Nanobody variants against a bacterial CBS domain-containing protein

The starting design is a 124-residue nanobody modelled against the strands and loops of a bacterial CBS domain-containing protein, with its CDR3 loop making most of the contacts. All structures and outcomes here come from computation, and none has been measured.

Target sequence: MMLSTTVTVRQILEQKGTAAHAVAPTVSVLDALTLMAKQDIGSVLVIENERLVGIFTERDYARKLALKGLTSRDATVGDLMTPNVCTVTPTHTIEAVMNIMTENRFRHLPVVEHGRIAGIVTIGDVVKAVIDLQEKTINHLSNYIAGDLTT

Starting design: EVQLVESGGGLVQPGGSLRLSCAASGFTFSSFGMGWFRQAPGQEREFVAWISGNGGGTDYSDSAKGRFTISRDNAKNTVYLQMNSLKPEDTGVYFCAAYGNRPVGPTFEQREYWGQGTQVTVSS

Residues are numbered sequentially along each chain, not by an antibody scheme. The binder's Phe47, Trp50, Asp59 and Tyr99 gather around the target loop holding His114 and Gly115, while its Phe32 and Asn101 meet another loop at target Glu50. Further along CDR3, Pro106 rests on target Leu35, and Phe108 lies against target Ala20, Ala22, Ile47 and Ile117. Binder Thr107 and Gln110 hydrogen-bond to the target backbone, and Glu112 forms a salt bridge with target Arg116. Each step below ranks one mutation against the working design, meaning the best variant so far.

In step 1, D59F is predicted to make the binder less sticky toward the target. Asp59, in CDR2, hydrogen-bonds to target His114, which a phenyl ring cannot do in the same way. The variant has no reliable pose, so blaming the loss of that polar group is an inference. Asp59 stays.

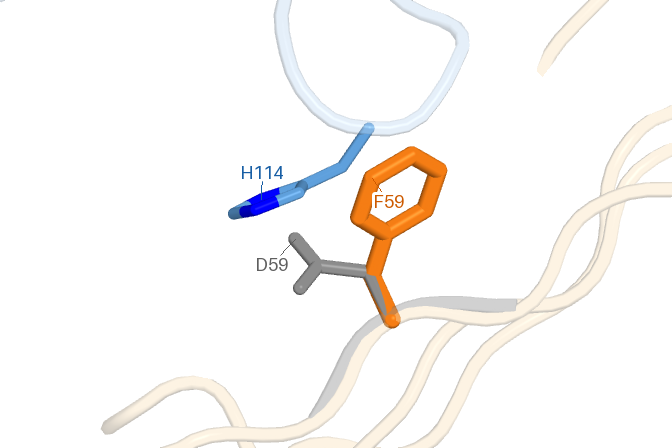
D59F beside target His114, with the variant laid onto the earlier design's pose, the old side chain gray, the new one orange and the target residue blue. The close-ups each come from a single predicted structure, whose polar contacts are dashed; the description keeps to bonds found in a majority of the models.

Once T107I is made in step 2, binding is expected to decrease relative to the working design. Thr107, in CDR3, hydrogen-bonds to the backbone of target Ala20 and leans on target His21. Isoleucine is similarly branched but has no hydroxyl, which suggests that polarity matters here, although the variant cannot be placed with confidence. Threonine is retained.

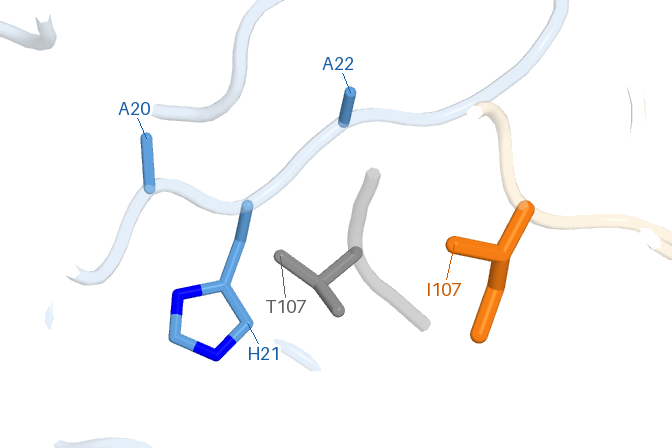
T107I overlaid on the earlier design's pose, with target Ala20, His21 and Ala22.

Step 3 compares S31N with the working design, and the better predicted binder of the two is the variant. Ser31, in CDR1, only grazes target Asn49, Glu50 and Arg51, whereas the longer asparagine settles against Asn49 and Glu50. Its amide plausibly suits this polar loop. Contacts also appear in CDR3: Tyr99 hydrogen-bonds to target Arg116, Pro103 meets target Ile47, and Arg111 forms a salt bridge with target Glu50. Part of the benefit may therefore be indirect. S31N is carried forward.

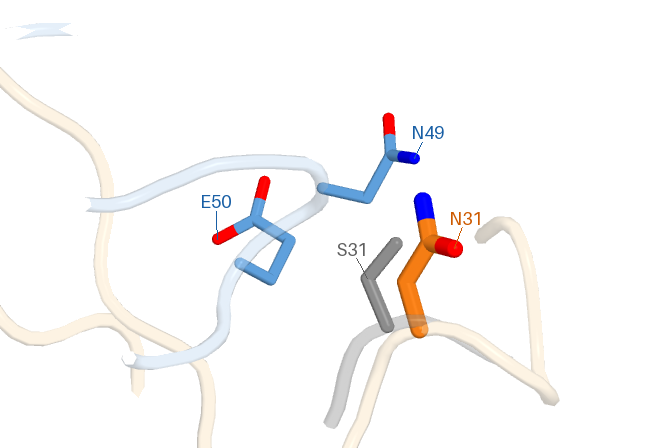
S31N with target Asn49 and Glu50.

Step 4, the E112N variant, is one to drop: it is predicted to bind far worse. Glu112, in CDR3, pairs its negative charge with target Arg116. Asparagine is both neutral and shorter, so it cannot reproduce the salt bridge, and no dependable pose emerges. Charge is the likely requirement, though this mutation does not separate charge from reach.

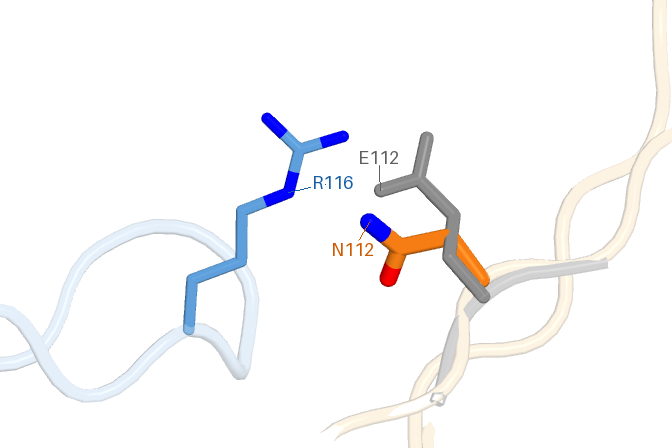
E112N placed on the earlier design's pose, next to target Arg116.

With Q110W in step 5, the binder's modelled hold on the target loosens greatly. Gln110, in CDR3, hydrogen-bonds to the backbone of target Ile117. Where the tryptophan variant would sit is uncertain, but a large, rigid indole may well be too bulky for the space beside this strand. The working design keeps Gln110.

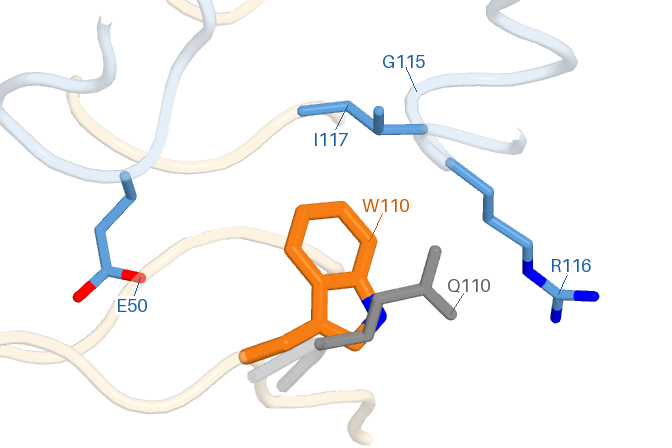
Q110W superimposed on the earlier design's pose, with target Glu50, Gly115, Arg116 and Ile117.

In step 6, P106G renders the binder stickier toward the target in the prediction. In the working design, Pro106 of CDR3 touches Leu35 on a target helix and shares a backbone hydrogen bond with target Ala22. Glycine gives up the leucine contact and preserves the bond. The backbone pairing seems to be what counts, and a flexible residue may let the loop lie more comfortably along the strand. P106G joins S31N in the working design.

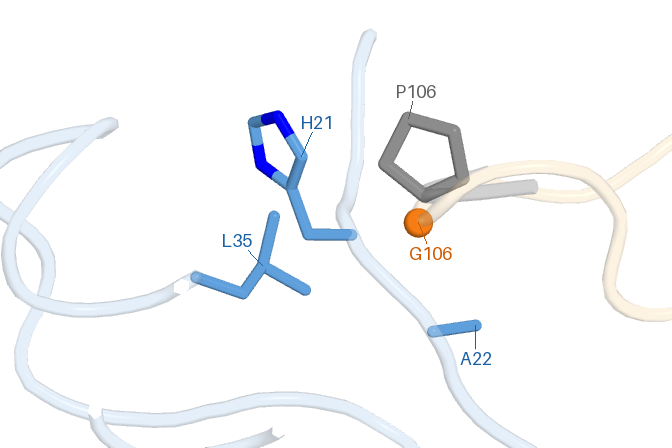
P106G near target His21, Ala22 and Leu35.

Once R102W is introduced in step 7, binding is expected to fall far below that of the working design. Arg102, in CDR3, makes only glancing contact with target Ile47 and Glu50. Tryptophan presses against Glu50, and binder Glu112 gains packing with target Arg116, but neighbouring binder Asn101 loses a backbone hydrogen bond to target Glu50. Fitting the ring beside this acidic residue may disturb a more useful polar contact. Arg102 stays.

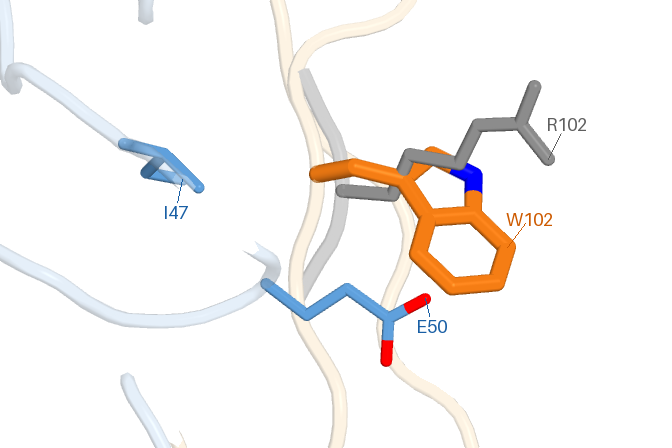
R102W with target Ile47 and Glu50.

Step 8 sets Y99I against the working design, and of the two, the variant is computed to bind better. By this point Tyr99, at the base of CDR3, packs only against target His114. Isoleucine lies against target Gly115 and Arg116 instead. Binder Asn101 also gains a hydrogen bond to the backbone of target Ile117, and binder Glu112 adds packing against target Arg116. The smaller hydrophobic side chain may allow CDR3 to seat more closely. Y99I is carried forward with S31N and P106G.

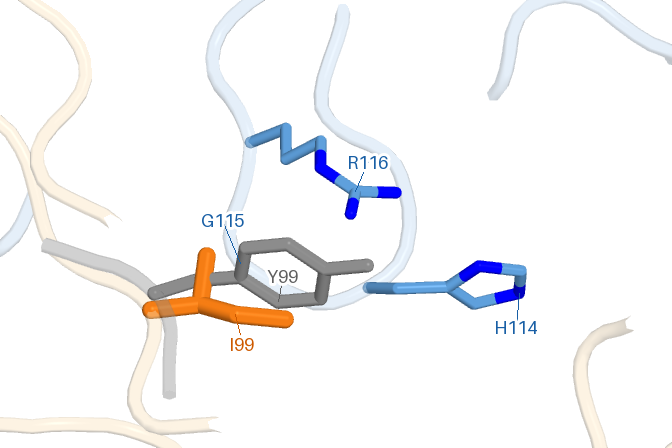
Y99I alongside target His114, Gly115 and Arg116.

Step 9, the Q110P variant, brings no real gain or loss in predicted binding. Proline makes no lasting contact with the target, and the hydrogen bonds from binder Gln110 and Asn101 to the backbone of target Ile117 both disappear. Those bonds appear dispensable, unless a stiffer loop compensates for them. This also makes bulk a likelier explanation for Q110W than the loss of glutamine's bond. The working design is unchanged.

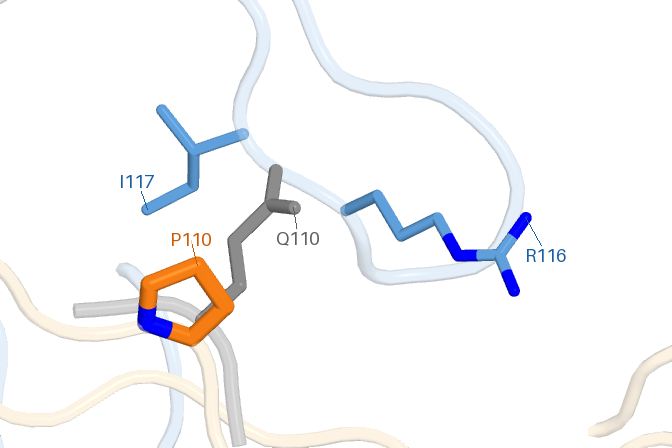
Q110P beside target Arg116 and Ile117.

With G106I in step 10, the predicted hold on the target loosens sharply. Isoleucine reaches target Val27, Asp31 and Leu35, but the backbone hydrogen bond to target Ala22 is gone. Binder Pro103 also comes away from target Val23 and Ala24, and binder Trp50 loses its bond to the backbone of target His114. Proline and glycine both allowed the Ala22 pairing, so the branched side chain probably pushes the loop out of position. Gly106 stays.

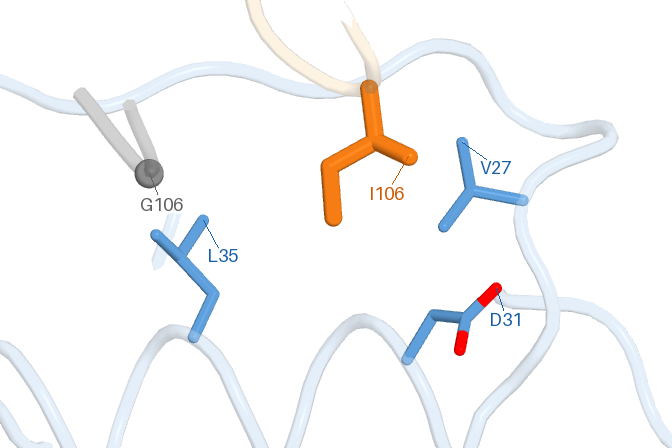
G106I with target Val27, Asp31 and Leu35, the old binder laid onto the new pose.

In step 11, F108W leaves the modelled binder about as sticky toward the target as before. Phe108, in CDR3, covers the nonpolar patch of target Ala20, Ala22, Ile47 and Ile117. Tryptophan keeps these contacts, extends to target Leu45, Ala118 and Gly119, and hydrogen-bonds to the Ile117 backbone. The patch apparently accepts either ring, and the contacts do not explain why the wider footprint brings no advantage. Phe108 is retained.

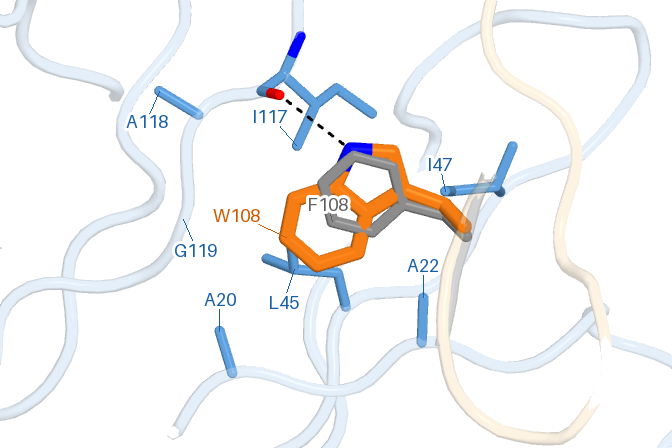
F108W among target Ala20, Ala22, Leu45, Ile47, Ile117, Ala118 and Gly119.

Once N101P is made in step 12, binding is expected to weaken relative to the working design. Asn101, in CDR3, lies against target Ile47 and Ile117, bonds through its own backbone to target Glu50, and hydrogen-bonds to the backbones of target Gly115 and Ile117. Proline touches Ile47, Glu50 and Ile117 but makes none of these bonds, consistent with its lack of both a backbone NH and a side-chain amide. A new hydrogen bond from binder Asn31 to target Glu50 and packing of binder Gln110 against target Arg116 evidently do not make up the difference. The mutation is set aside.

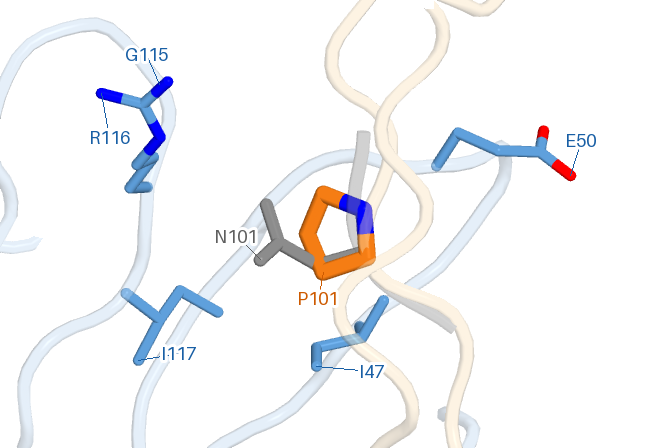
N101P with target Ile47, Glu50, Gly115, Arg116 and Ile117.

Step 13 compares N101F with the working design, and the better predicted binder is the working design, by a wide margin. Phenylalanine has a backbone NH, but it replaces the small amide that sits among target Glu50, Gly115 and Ile117 with a large nonpolar ring. The variant finds no convincing pose, so crowding and lost hydrogen bonds are only probable causes. Asn101 stays.

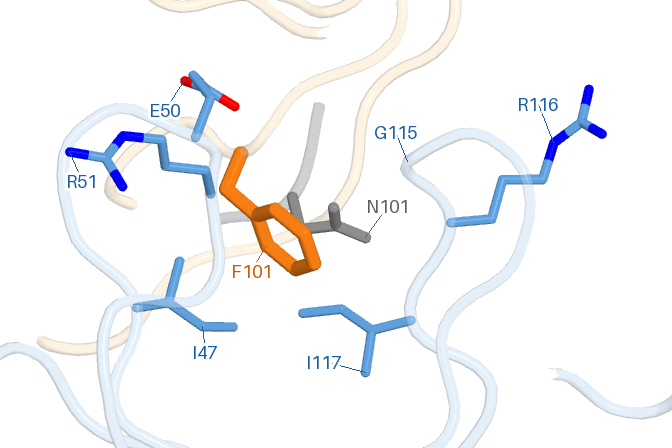
N101F laid onto the earlier design's pose, with target Ile47, Glu50, Arg51, Gly115, Arg116 and Ile117.

Step 14, the G100H variant, is dropped, as it is predicted to bind worse. Gly100, in CDR3, hardly reaches target Glu50, while histidine both rests on it and hydrogen-bonds to it. However, binder Asn31 leaves target Asn49 and Glu50 and, along with binder Phe32, meets target Arg51. Binder Gln110 gains contact with target Arg116, but binder Trp50 loses its bond to the backbone of target His114. Making room for histidine seems to shift the surrounding loops at a net cost.

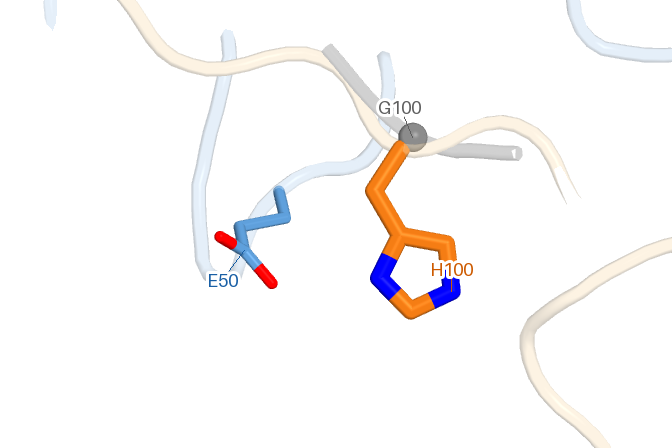
G100H next to target Glu50.

With D59S in step 15, the computed hold on the target becomes much looser. Serine is polar but short and uncharged, and it keeps no stable target contact where aspartate bonded to His114. Binder Trp50 loses its bond to the backbone of that histidine, and binder Asn31 parts from target Asn49 and Glu50. A backbone hydrogen bond from binder Gly106 to target His21 and contact between binder Gln110 and target Arg116 do not compensate. Asp59 may thus steady the interface well beyond its own partner, and it is kept.

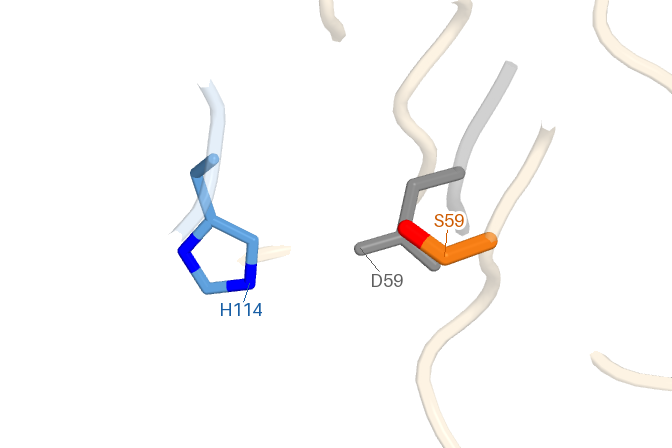
D59S beside target His114.

In step 16, P103Y is predicted to render the binder less sticky toward the target. Pro103, in CDR3, sits against target Val23, Ala24 and Ile47. Tyrosine keeps those contacts and adds target Ala22, but binder Asn101 no longer touches target Ile47. The compact proline ring may shape the loop so that both binder residues fit this nonpolar surface. Pro103 stays.

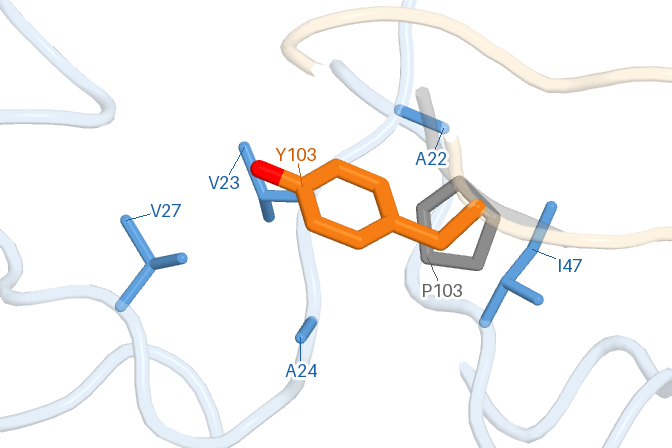
P103Y with target Ala22, Val23, Ala24, Val27 and Ile47.

Once D59E is introduced in step 17, binding is expected to stay about level with the working design. Glutamate preserves the hydrogen bond to target His114 and also bonds to that residue's backbone. Since phenylalanine and serine both ranked below aspartate, the position appears to favor a carboxylate, with some freedom in length. The working design keeps Asp59.

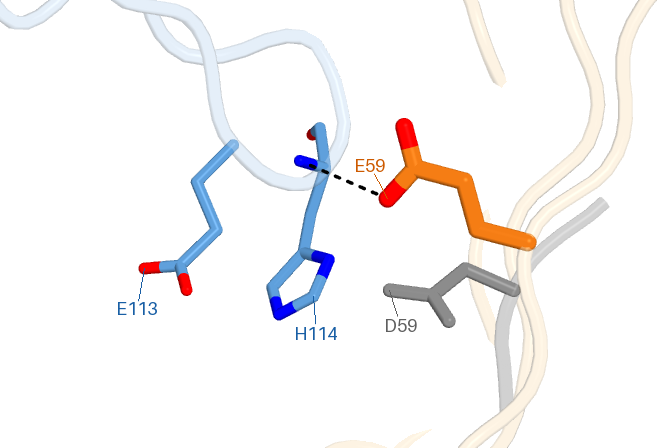
D59E near target Glu113 and His114.

The highest-ranked design in the series is S31N+P106G+Y99I. It is predicted to bind far better than the starting design, and its interface is modelled with moderate confidence.

Final design: EVQLVESGGGLVQPGGSLRLSCAASGFTFSNFGMGWFRQAPGQEREFVAWISGNGGGTDYSDSAKGRFTISRDNAKNTVYLQMNSLKPEDTGVYFCAAIGNRPVGGTFEQREYWGQGTQVTVSS

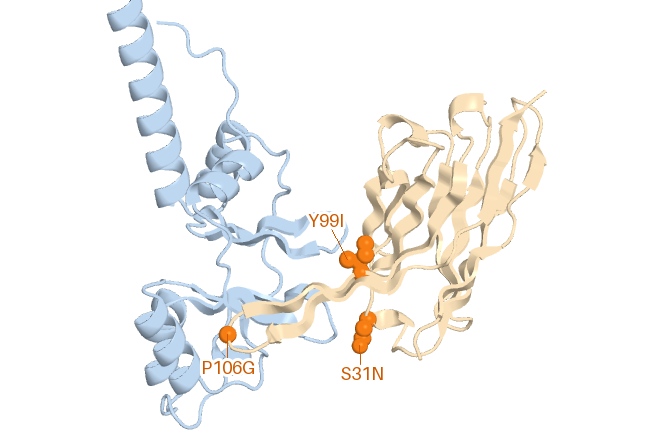
The whole final complex, with the target pale blue, the binder pale orange and the positions changed by S31N+P106G+Y99I shown as orange spheres.

Against this target, the predictions favor polar anchors around a closely seated CDR3. On the binder, that means an acid at 59 for target His114, glutamate at 112 for target Arg116, and asparagine at 31 for the target loop at Asn49 and Glu50. Binder Asn101 and Thr107 supply small polar groups that bond to the target backbone. Nonpolar contact is well served by isoleucine at 99, proline at 103, and phenylalanine or tryptophan at 108, while glycine is the best residue tried at 106 for pairing with target Ala22.

The predictions disfavor removing either acid, or placing bulky side chains at binder positions 100 to 103, 106 or 110, although 110 can give up its hydrogen bond. They favor side chains that leave the existing bonds to target Ala22, Glu50 and His114 intact over those that merely touch more of the target.